User: The target is a Peptidase C51 domain-containing protein from Rickettsia, possibly just one domain of it.

Target sequence: MTHCSCFAYAASAALGLPNKSLLPHPESDKEFIPTLSNKQAEWLETDGIKNGWNFVKAGNRDDNFIQAQKFANQRYFVVSVYKNANPKRAGHIAVVVPSSKDIEKIKNEGPDTAQAGNINFSCSSLKKGFRNKKDAFKNNEIKFY

Starting binder: LMKVIRLAMRINREGIRRTTSPVERRLFRLMYDVLAEVARADSDAERDRIRRRNRDRVIDALAAVGRQ

Modelled complex:
Amino acid sequence: MTHCSCFAYAASAALGLPNKSLLPHPESDKEFIPTLSNKQAEWLETDGIKNGWNFVKAGNRDDNFIQAQKFANQRYFVVSVYKNANPKRAGHIAVVVPSSKDIEKIKNEGPDTAQAGNINFSCSSLKKGFRNKKDAFKNNEIKFY
Amino acid sequence: LMKVIRLAMRINREGIRRTTSPVERRLFRLMYDVLAEVARADSDAERDRIRRRNRDRVIDALAAVGRQ
Repeated sequence: MTHCSCFAYAASAALGLPNKSLLPHPESDKEFIPTLSNKQAEWLETDGIKNGWNFVKAGNRDDNFIQAQKFANQRYFVVSVYKNANPKRAGHIAVVVPSSKDIEKIKNEGPDTAQAGNINFSCSSLKKGFRNKKDAFKNNEIKFY
Repeated sequence: LMKVIRLAMRINREGIRRTTSPVERRLFRLMYDVLAEVARADSDAERDRIRRRNRDRVIDALAAVGRQ
């Protein structure tokens, strides 16, 4: 089973991020657990910005969606993260990918993302990827880096 | 460095085996192949060249998964 945290880490390694910029990861692929994405989100908001990551903040939720898609279209490595307030429950991480969708679609469904999991979470939109966490999407709890 | 690359390779290999999506399988195979070439390289300069050469291919493959 491929967890979202595994996928985001592996993509960052393939794209050649410096070691200091790599997301938190265990030593074995069998040690990835559903809550690891919470640790990755926490790392991004604290140590990540010290290690080459930049928090995407452009204004309200819709502005953040637009800016995240813009950076991905410029071919930067951009991730979307959700940290669950309950540390025993899974967070989520996905890679924001280039897309030609217009601004109204970006506002309505978020930027396009690539993600992997134990089910078919190959989704075309942030909204679809968070359908099991609708409050996070609705309440602007998803951050971009 | 080499532990990071090998871990990423194992993750992509598992993705190849488990996915039912041809588009996802293509992405995992591409990332695995890039990482394998990086692992065989003899210098940091060669590793950087391999990654730069393949960066757009990996990004395009990621975008293809996102469009599904």

Expert: Every structure here is a model, and every statement about binding is a prediction drawn from the modelled interface, not a measurement.

User: The first mutant is R51→H, in the binder's third helix, where the arginine rests against target G16. What happens?

Expert: It is a better predicted binder. H51 keeps the G16 contact, adds packing on target A14 and L15, and hydrogen bonds to the A14 backbone. The compact ring probably fits this stretch more closely than a long, flexible arginine. This mutant becomes the template, the best design so far and the basis for further changes.

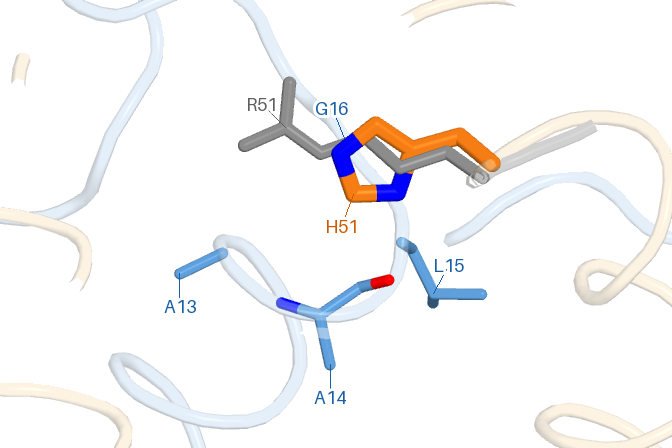
R51→H beside target A13, A14, L15 and G16, with the old side chain gray, the new one orange and target residues blue. In every panel, a dashed line is a polar contact in that particular model; the text goes by what most predictions agree on, which may be fewer bonds.

User: What about V58→S, I59→P and D60→V in the same helix? V58 packs on target L15, I59 lies against target R75 and P98, and D60 forms a salt bridge with R75.

Expert: Computed binding goes down sharply, and the model cannot place the binder reliably. Proline may disrupt the helix, serine gives up hydrophobic surface and valine cannot pair with a charge, but their effects can't be separated. The template stays.

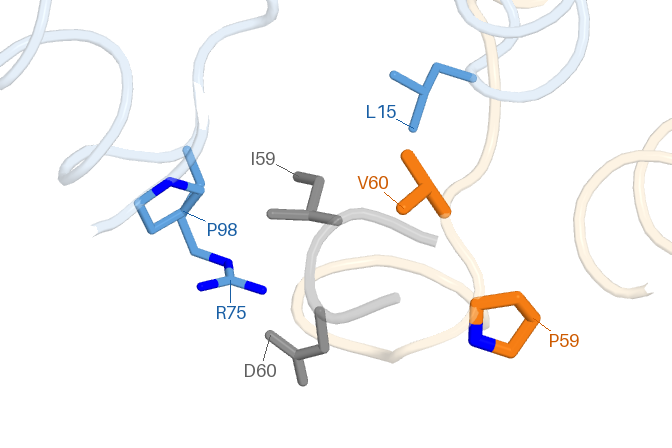
D60→V and I59→P near target L15, R75 and P98, with the mutant laid onto the template's pose.

User: Take E14→P in the first helix, with L62→M and G66→Y in the third. E14 touches target M1 and bonds to its backbone, L62 packs on target F7, and G66 shares a backbone hydrogen bond with target S124.

Expert: This is a much poorer predicted binder. P14 has no lasting contact, M62 touches target F7 and V95, and Y66 hydrogen bonds to target D112 while packing on C123 and S124. The binder also shifts, taking its L7 and I11 off target Y9. A helical proline or the bulky tyrosine could be responsible.

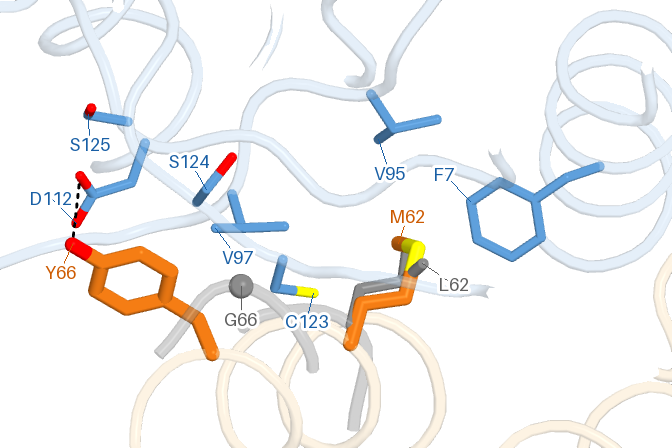
G66→Y and L62→M among target F7, V95, D112, C123 and S124.

User: And A8→L, N12→S and E14→S, all in the first helix? A8 sits against target A10, N12 only grazes it, and E14 bonds to the backbone of target M1.

Expert: Together they are predicted to weaken binding greatly. L8 spreads over target Y9, A10 and A13, S12 has no regular partner, and S14 only brushes M1. Binder L7 loses target Y9 and H25, so the leucine may wedge the helix away, though the serines could contribute too.

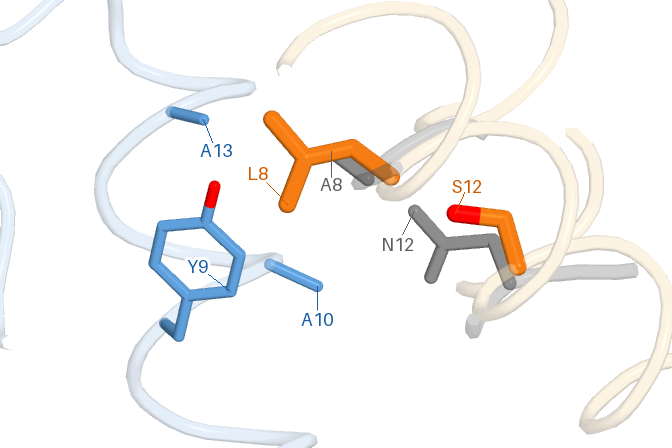
A8→L and N12→S next to target Y9, A10 and A13.

User: In the second helix, L35 packs on target A13 and A14. How does L35→F fare?

Expert: Computed binding goes down. F35 touches the same alanines, and binder R10 gains a salt bridge with target D29, so the contacts don't explain the drop. Perhaps a rigid ring fits this surface less well than leucine.

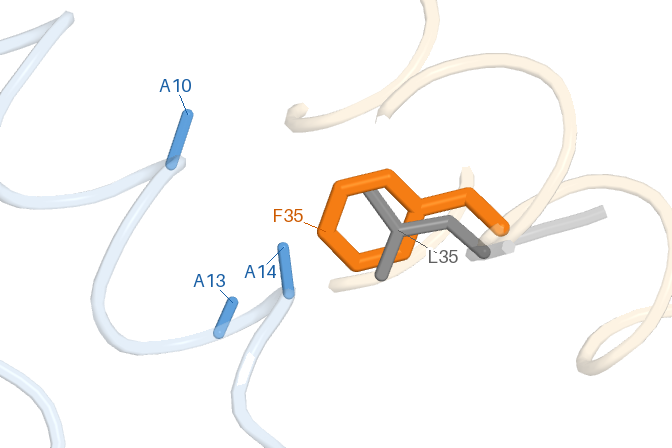
L35→F facing target A10, A13 and A14.

User: Another mutant combines E14→S, M31→K and D56→N. E14 contacts target M1, M31 in the second helix covers target A11 and A14, and D56 in the third pairs with target R75 through a salt bridge and a backbone hydrogen bond.

Expert: The result is a poorer predicted binder. S14 lets go of M1, K31 retains only A14, and N56 hardly reaches R75. Putting a charge on a nonpolar patch and removing one opposite R75 are both plausible costs.

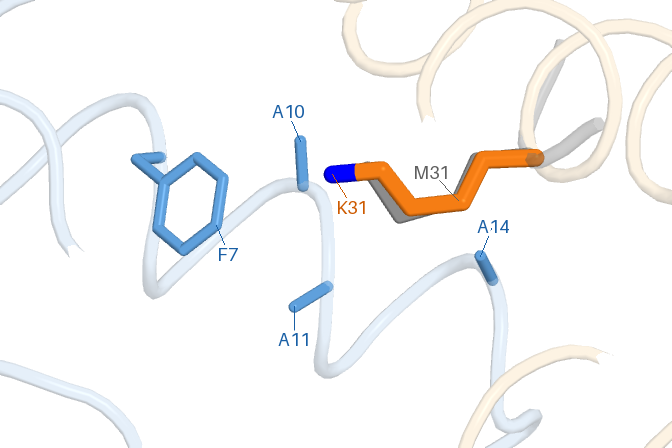
M31→K near target F7, A10, A11 and A14.

User: What does L1→D do? This leucine, at the binder's tip, has no consistent target contact.

Expert: Computed binding is about the same, so the template stays. D1 only skims target N19, and this end probably contributes little.

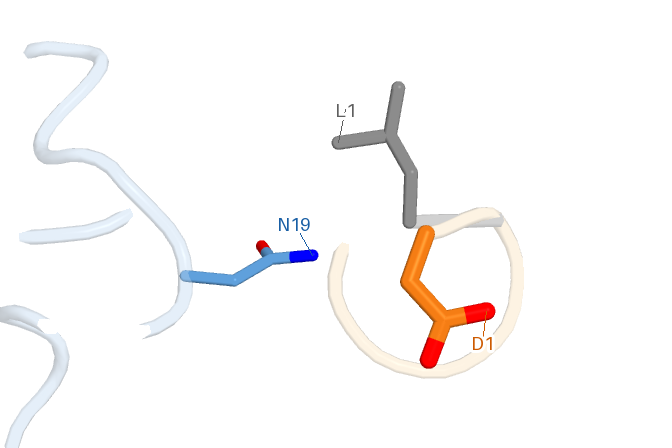
L1→D beside target N19.

User: Consider R18→Y in the first helix, with L62→Q and A63→V in the third. The old residues pack on target M1, F7 and V97, respectively.

Expert: Predicted binding is far weaker. Y18 scarcely meets M1, while V63 touches V97 and P98. Q62 loses F7 and sits loosely among target A11, L15, V95, V97 and A114. A polar amide in that hydrophobic hollow is a likely liability, although it isn't tested alone.

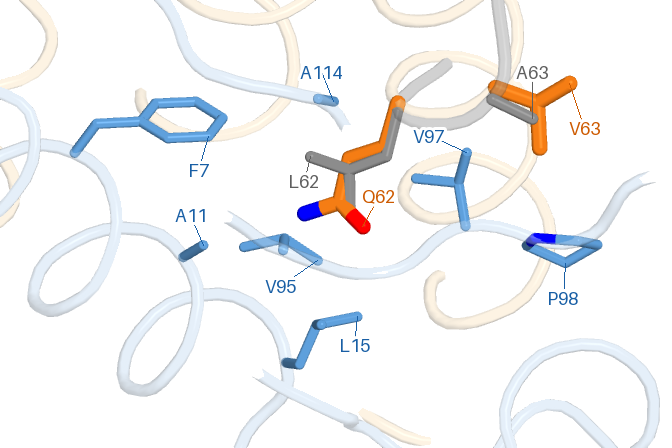
L62→Q and A63→V among target F7, A11, L15, V95, V97, P98 and A114.

User: In the template, R10 of the first helix hydrogen bonds to the backbone of target E27. What about R10→K?

Expert: That is predicted to weaken binding. K10 forms a salt bridge with target D29 in place of the E27 bond, and binder L7 moves off E27 toward target S28, D29 and F32. Charge alone seems insufficient; arginine's broader hydrogen-bonding group may suit this loop better.

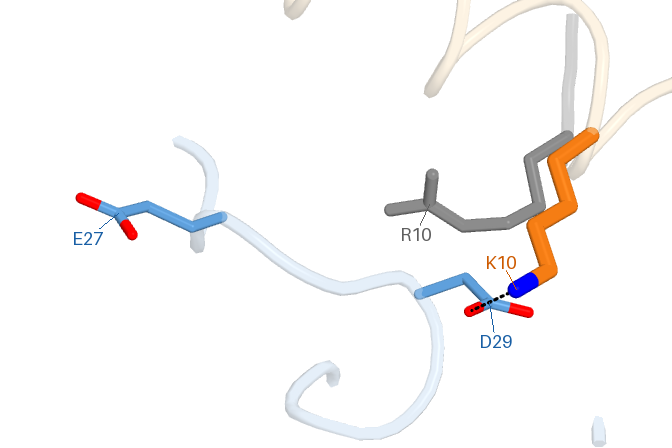
R10→K with target E27 and D29.

User: Now L27→Y, F28→L and Q68→M. L27 and F28, in the second helix, both pack on target F7, and the terminal Q68 hydrogen bonds to target S122.

Expert: Computed binding goes down a long way. Y27 stays on F7, but L28 makes no stable contact and M68 merely grazes target F121. Losing the aromatic partner for F7 and the S122 bond could each matter.

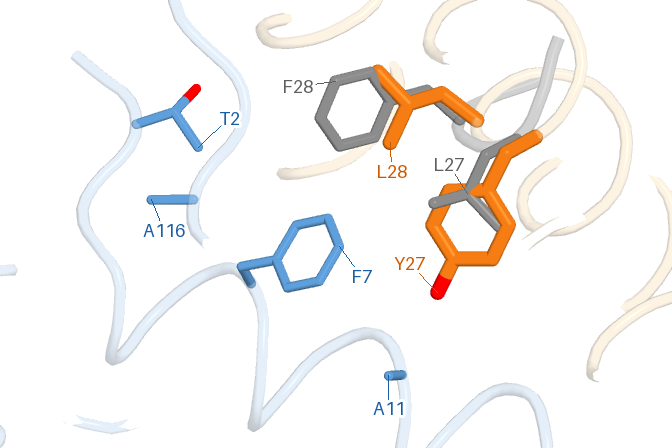
L27→Y and F28→L around target T2, F7, A11 and A116.

User: How about M2→L, V4→P and G66→A? M2 has no regular target contact, V4 at the start of the first helix packs on target L22, and G66 bonds backbone to backbone with target S124.

Expert: This mutant is a better predicted binder and becomes the template. L2 stays out of the interface, while P4 keeps L22 and adds a backbone hydrogen bond to target Y9. A66 keeps the S124 bond and packs on target A114. Proline is well tolerated at a helix's start, and alanine favors a helix more than glycine does, so either may help, but no change can be credited alone.

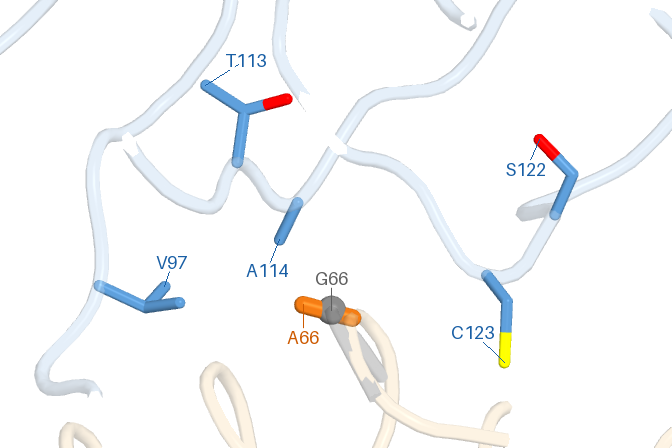
G66→A near target V97, T113, A114, S122 and C123.

User: On that template, what do P4→I, R10→N and A63→P do? P4 contacts target Y9 and L22, R10 now forms a salt bridge with target D29, and A63 rests on target V97.

Expert: They make a far poorer predicted binder. I4 keeps the old contacts and adds target N19, N10 touches D29 without a salt bridge, and P63 moves to target P98. Binder L62 also leaves target F7. The lost charge and a proline within the third helix are both suspects.

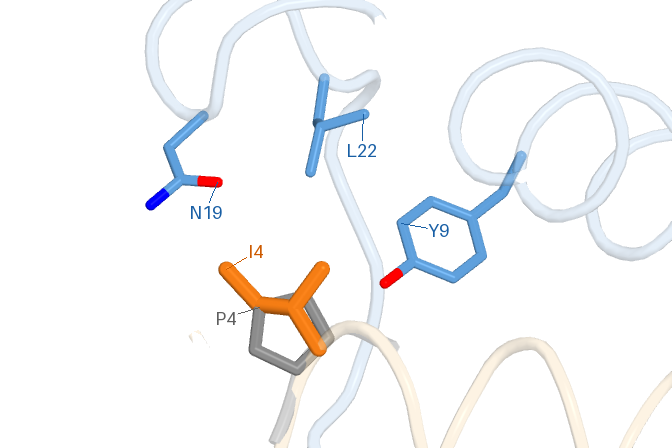
P4→I beside target Y9, N19 and L22.

User: L7, in the first helix, packs on target Y9, H25 and E27. What happens with L7→R?

Expert: Computed binding hardly moves, and the template is kept. R7 retains those neighbors and hydrogen bonds to Y9 and the backbone of target P26. Such bonds may only replace ones otherwise made with water.

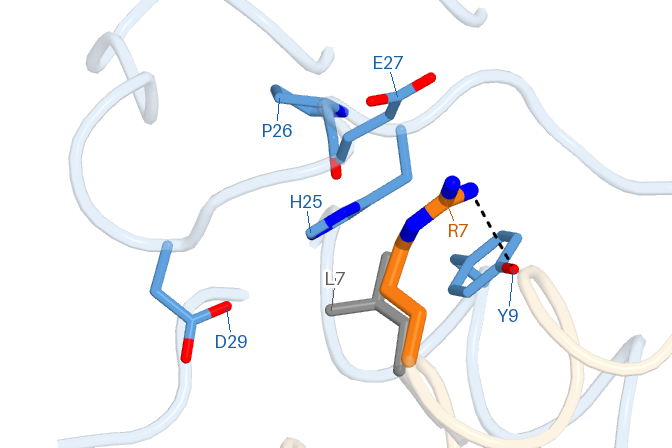
L7→R against target Y9, H25, P26, E27 and D29.

User: And R18→K, where the arginine lies against target M1?

Expert: Predicted binding is essentially unchanged, so it isn't carried forward. K18 also packs on M1, suggesting that either long, basic side chain serves.

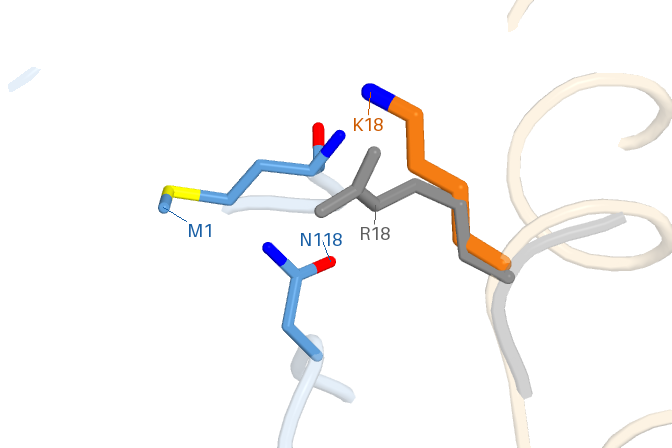
R18→K near target M1 and N118.

User: V58 packs on target L15. Does V58→I make a difference?

Expert: No clear one is predicted, and valine stays. I58 reaches target A14 as well as L15, while binder R55 loses its bond to the L15 backbone. The gain and loss may cancel.

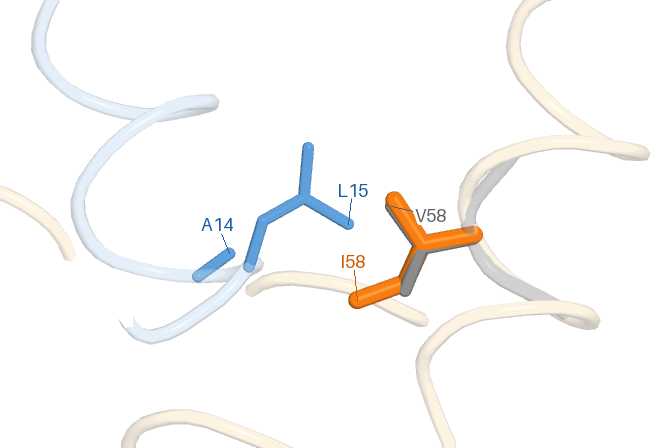
V58→I beside target A14 and L15.

User: What about L7→S, replacing the leucine that lies on target Y9, H25 and E27?

Expert: Computed binding holds roughly level, leaving the template as it is. S7 makes only faint contact with Y9 and H25. Since arginine and serine both pass here, this side chain probably carries little of the interface.

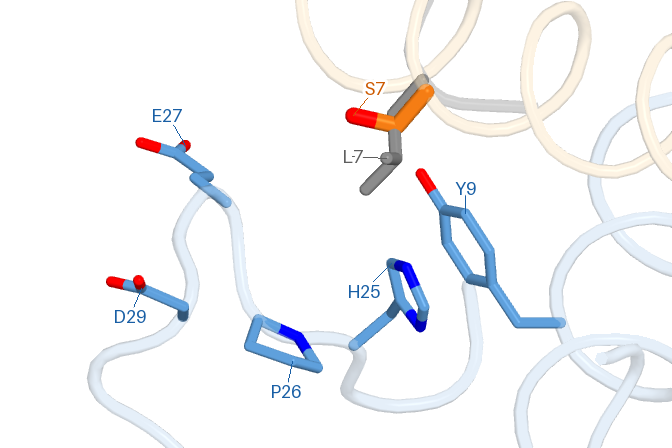
L7→S facing target Y9, H25, P26, E27 and D29.

User: I59 sits against target R75 and P98. How does I59→W compare?

Expert: It is about as good a predicted binder and isn't adopted. W59 extends to target L15, Y76, F77, V95 and V97, but binder H51 loses its packing on target A14, and binder R55 its bond to the R75 backbone. The ring seems to find room at its neighbors' expense.

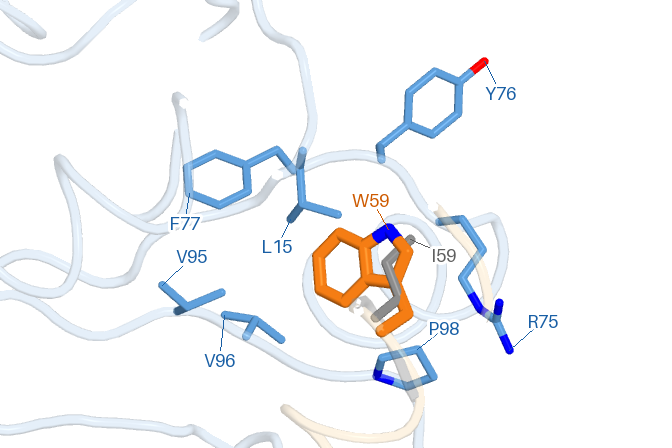
I59→W among target L15, R75, Y76, F77, V95 and P98.

User: What does A8→R do, given that the alanine packs on target A10?

Expert: It is predicted to weaken binding. R8 hydrogen bonds to target Y9 and touches A13, but binder P4 loses Y9 and L22, and binder L7 loses Y9. As in the mutant containing L8, a larger side chain appears to push its neighbors off the target.

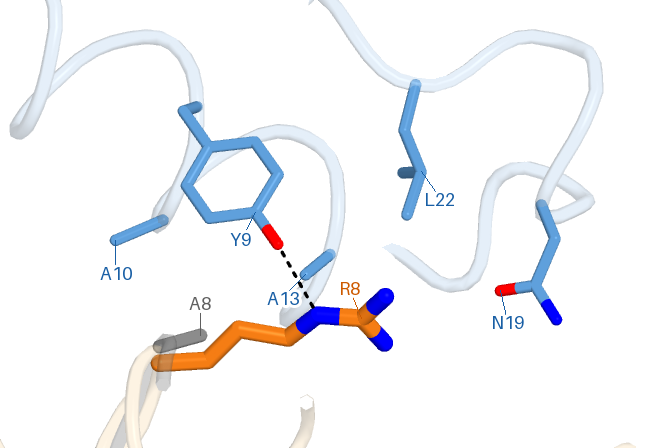
A8→R near target Y9, A10, A13, N19 and L22.

User: Which design is best overall?

Expert: The template carrying R51→H, M2→L, V4→P and G66→A. It is a far better predicted binder than the start, with a confidently modelled interface.

Its sequence: LLKPIRLAMRINREGIRRTTSPVERRLFRLMYDVLAEVARADSDAERDRIHRRNRDRVIDALAAVARQ

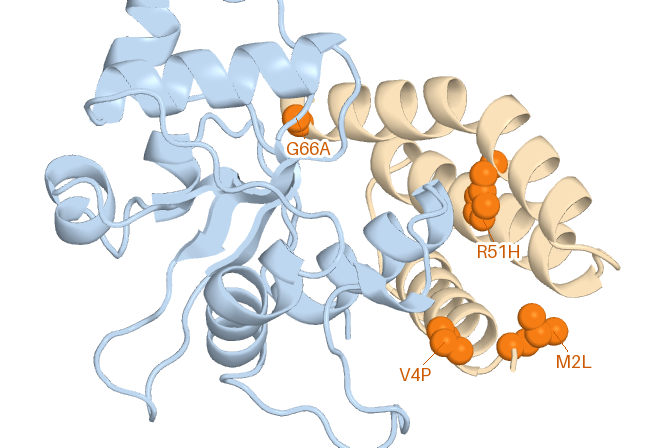
The final complex, with the target pale blue, the binder pale orange and side chains that differ from the start as orange spheres.

User: What does this target want from a binder?

Expert: The predictions favor a close, nonpolar fit on the target helix spanning F7 to L15. Binder A8, I11, L27, F28, M31, L35, V58 and L62 supply it, with a small residue preferred at 8 and leucine over phenylalanine at 35. Histidine at 51 is favored for bonding to the target A14 backbone.

Around that core, they favor arginine at 10 for the target's E27 to D29 loop and, on evidence from combined changes only, acidic D56 and D60 for target R75, P4 near target Y9, and A66 against target A114. Binder positions 1, 7, 18, 58 and 59 have some latitude, though extra contacts there bring no predicted gain.

The predictions argue against bulk at 8 and, less directly, against proline inside a helix and polar or charged side chains at 31 and 62.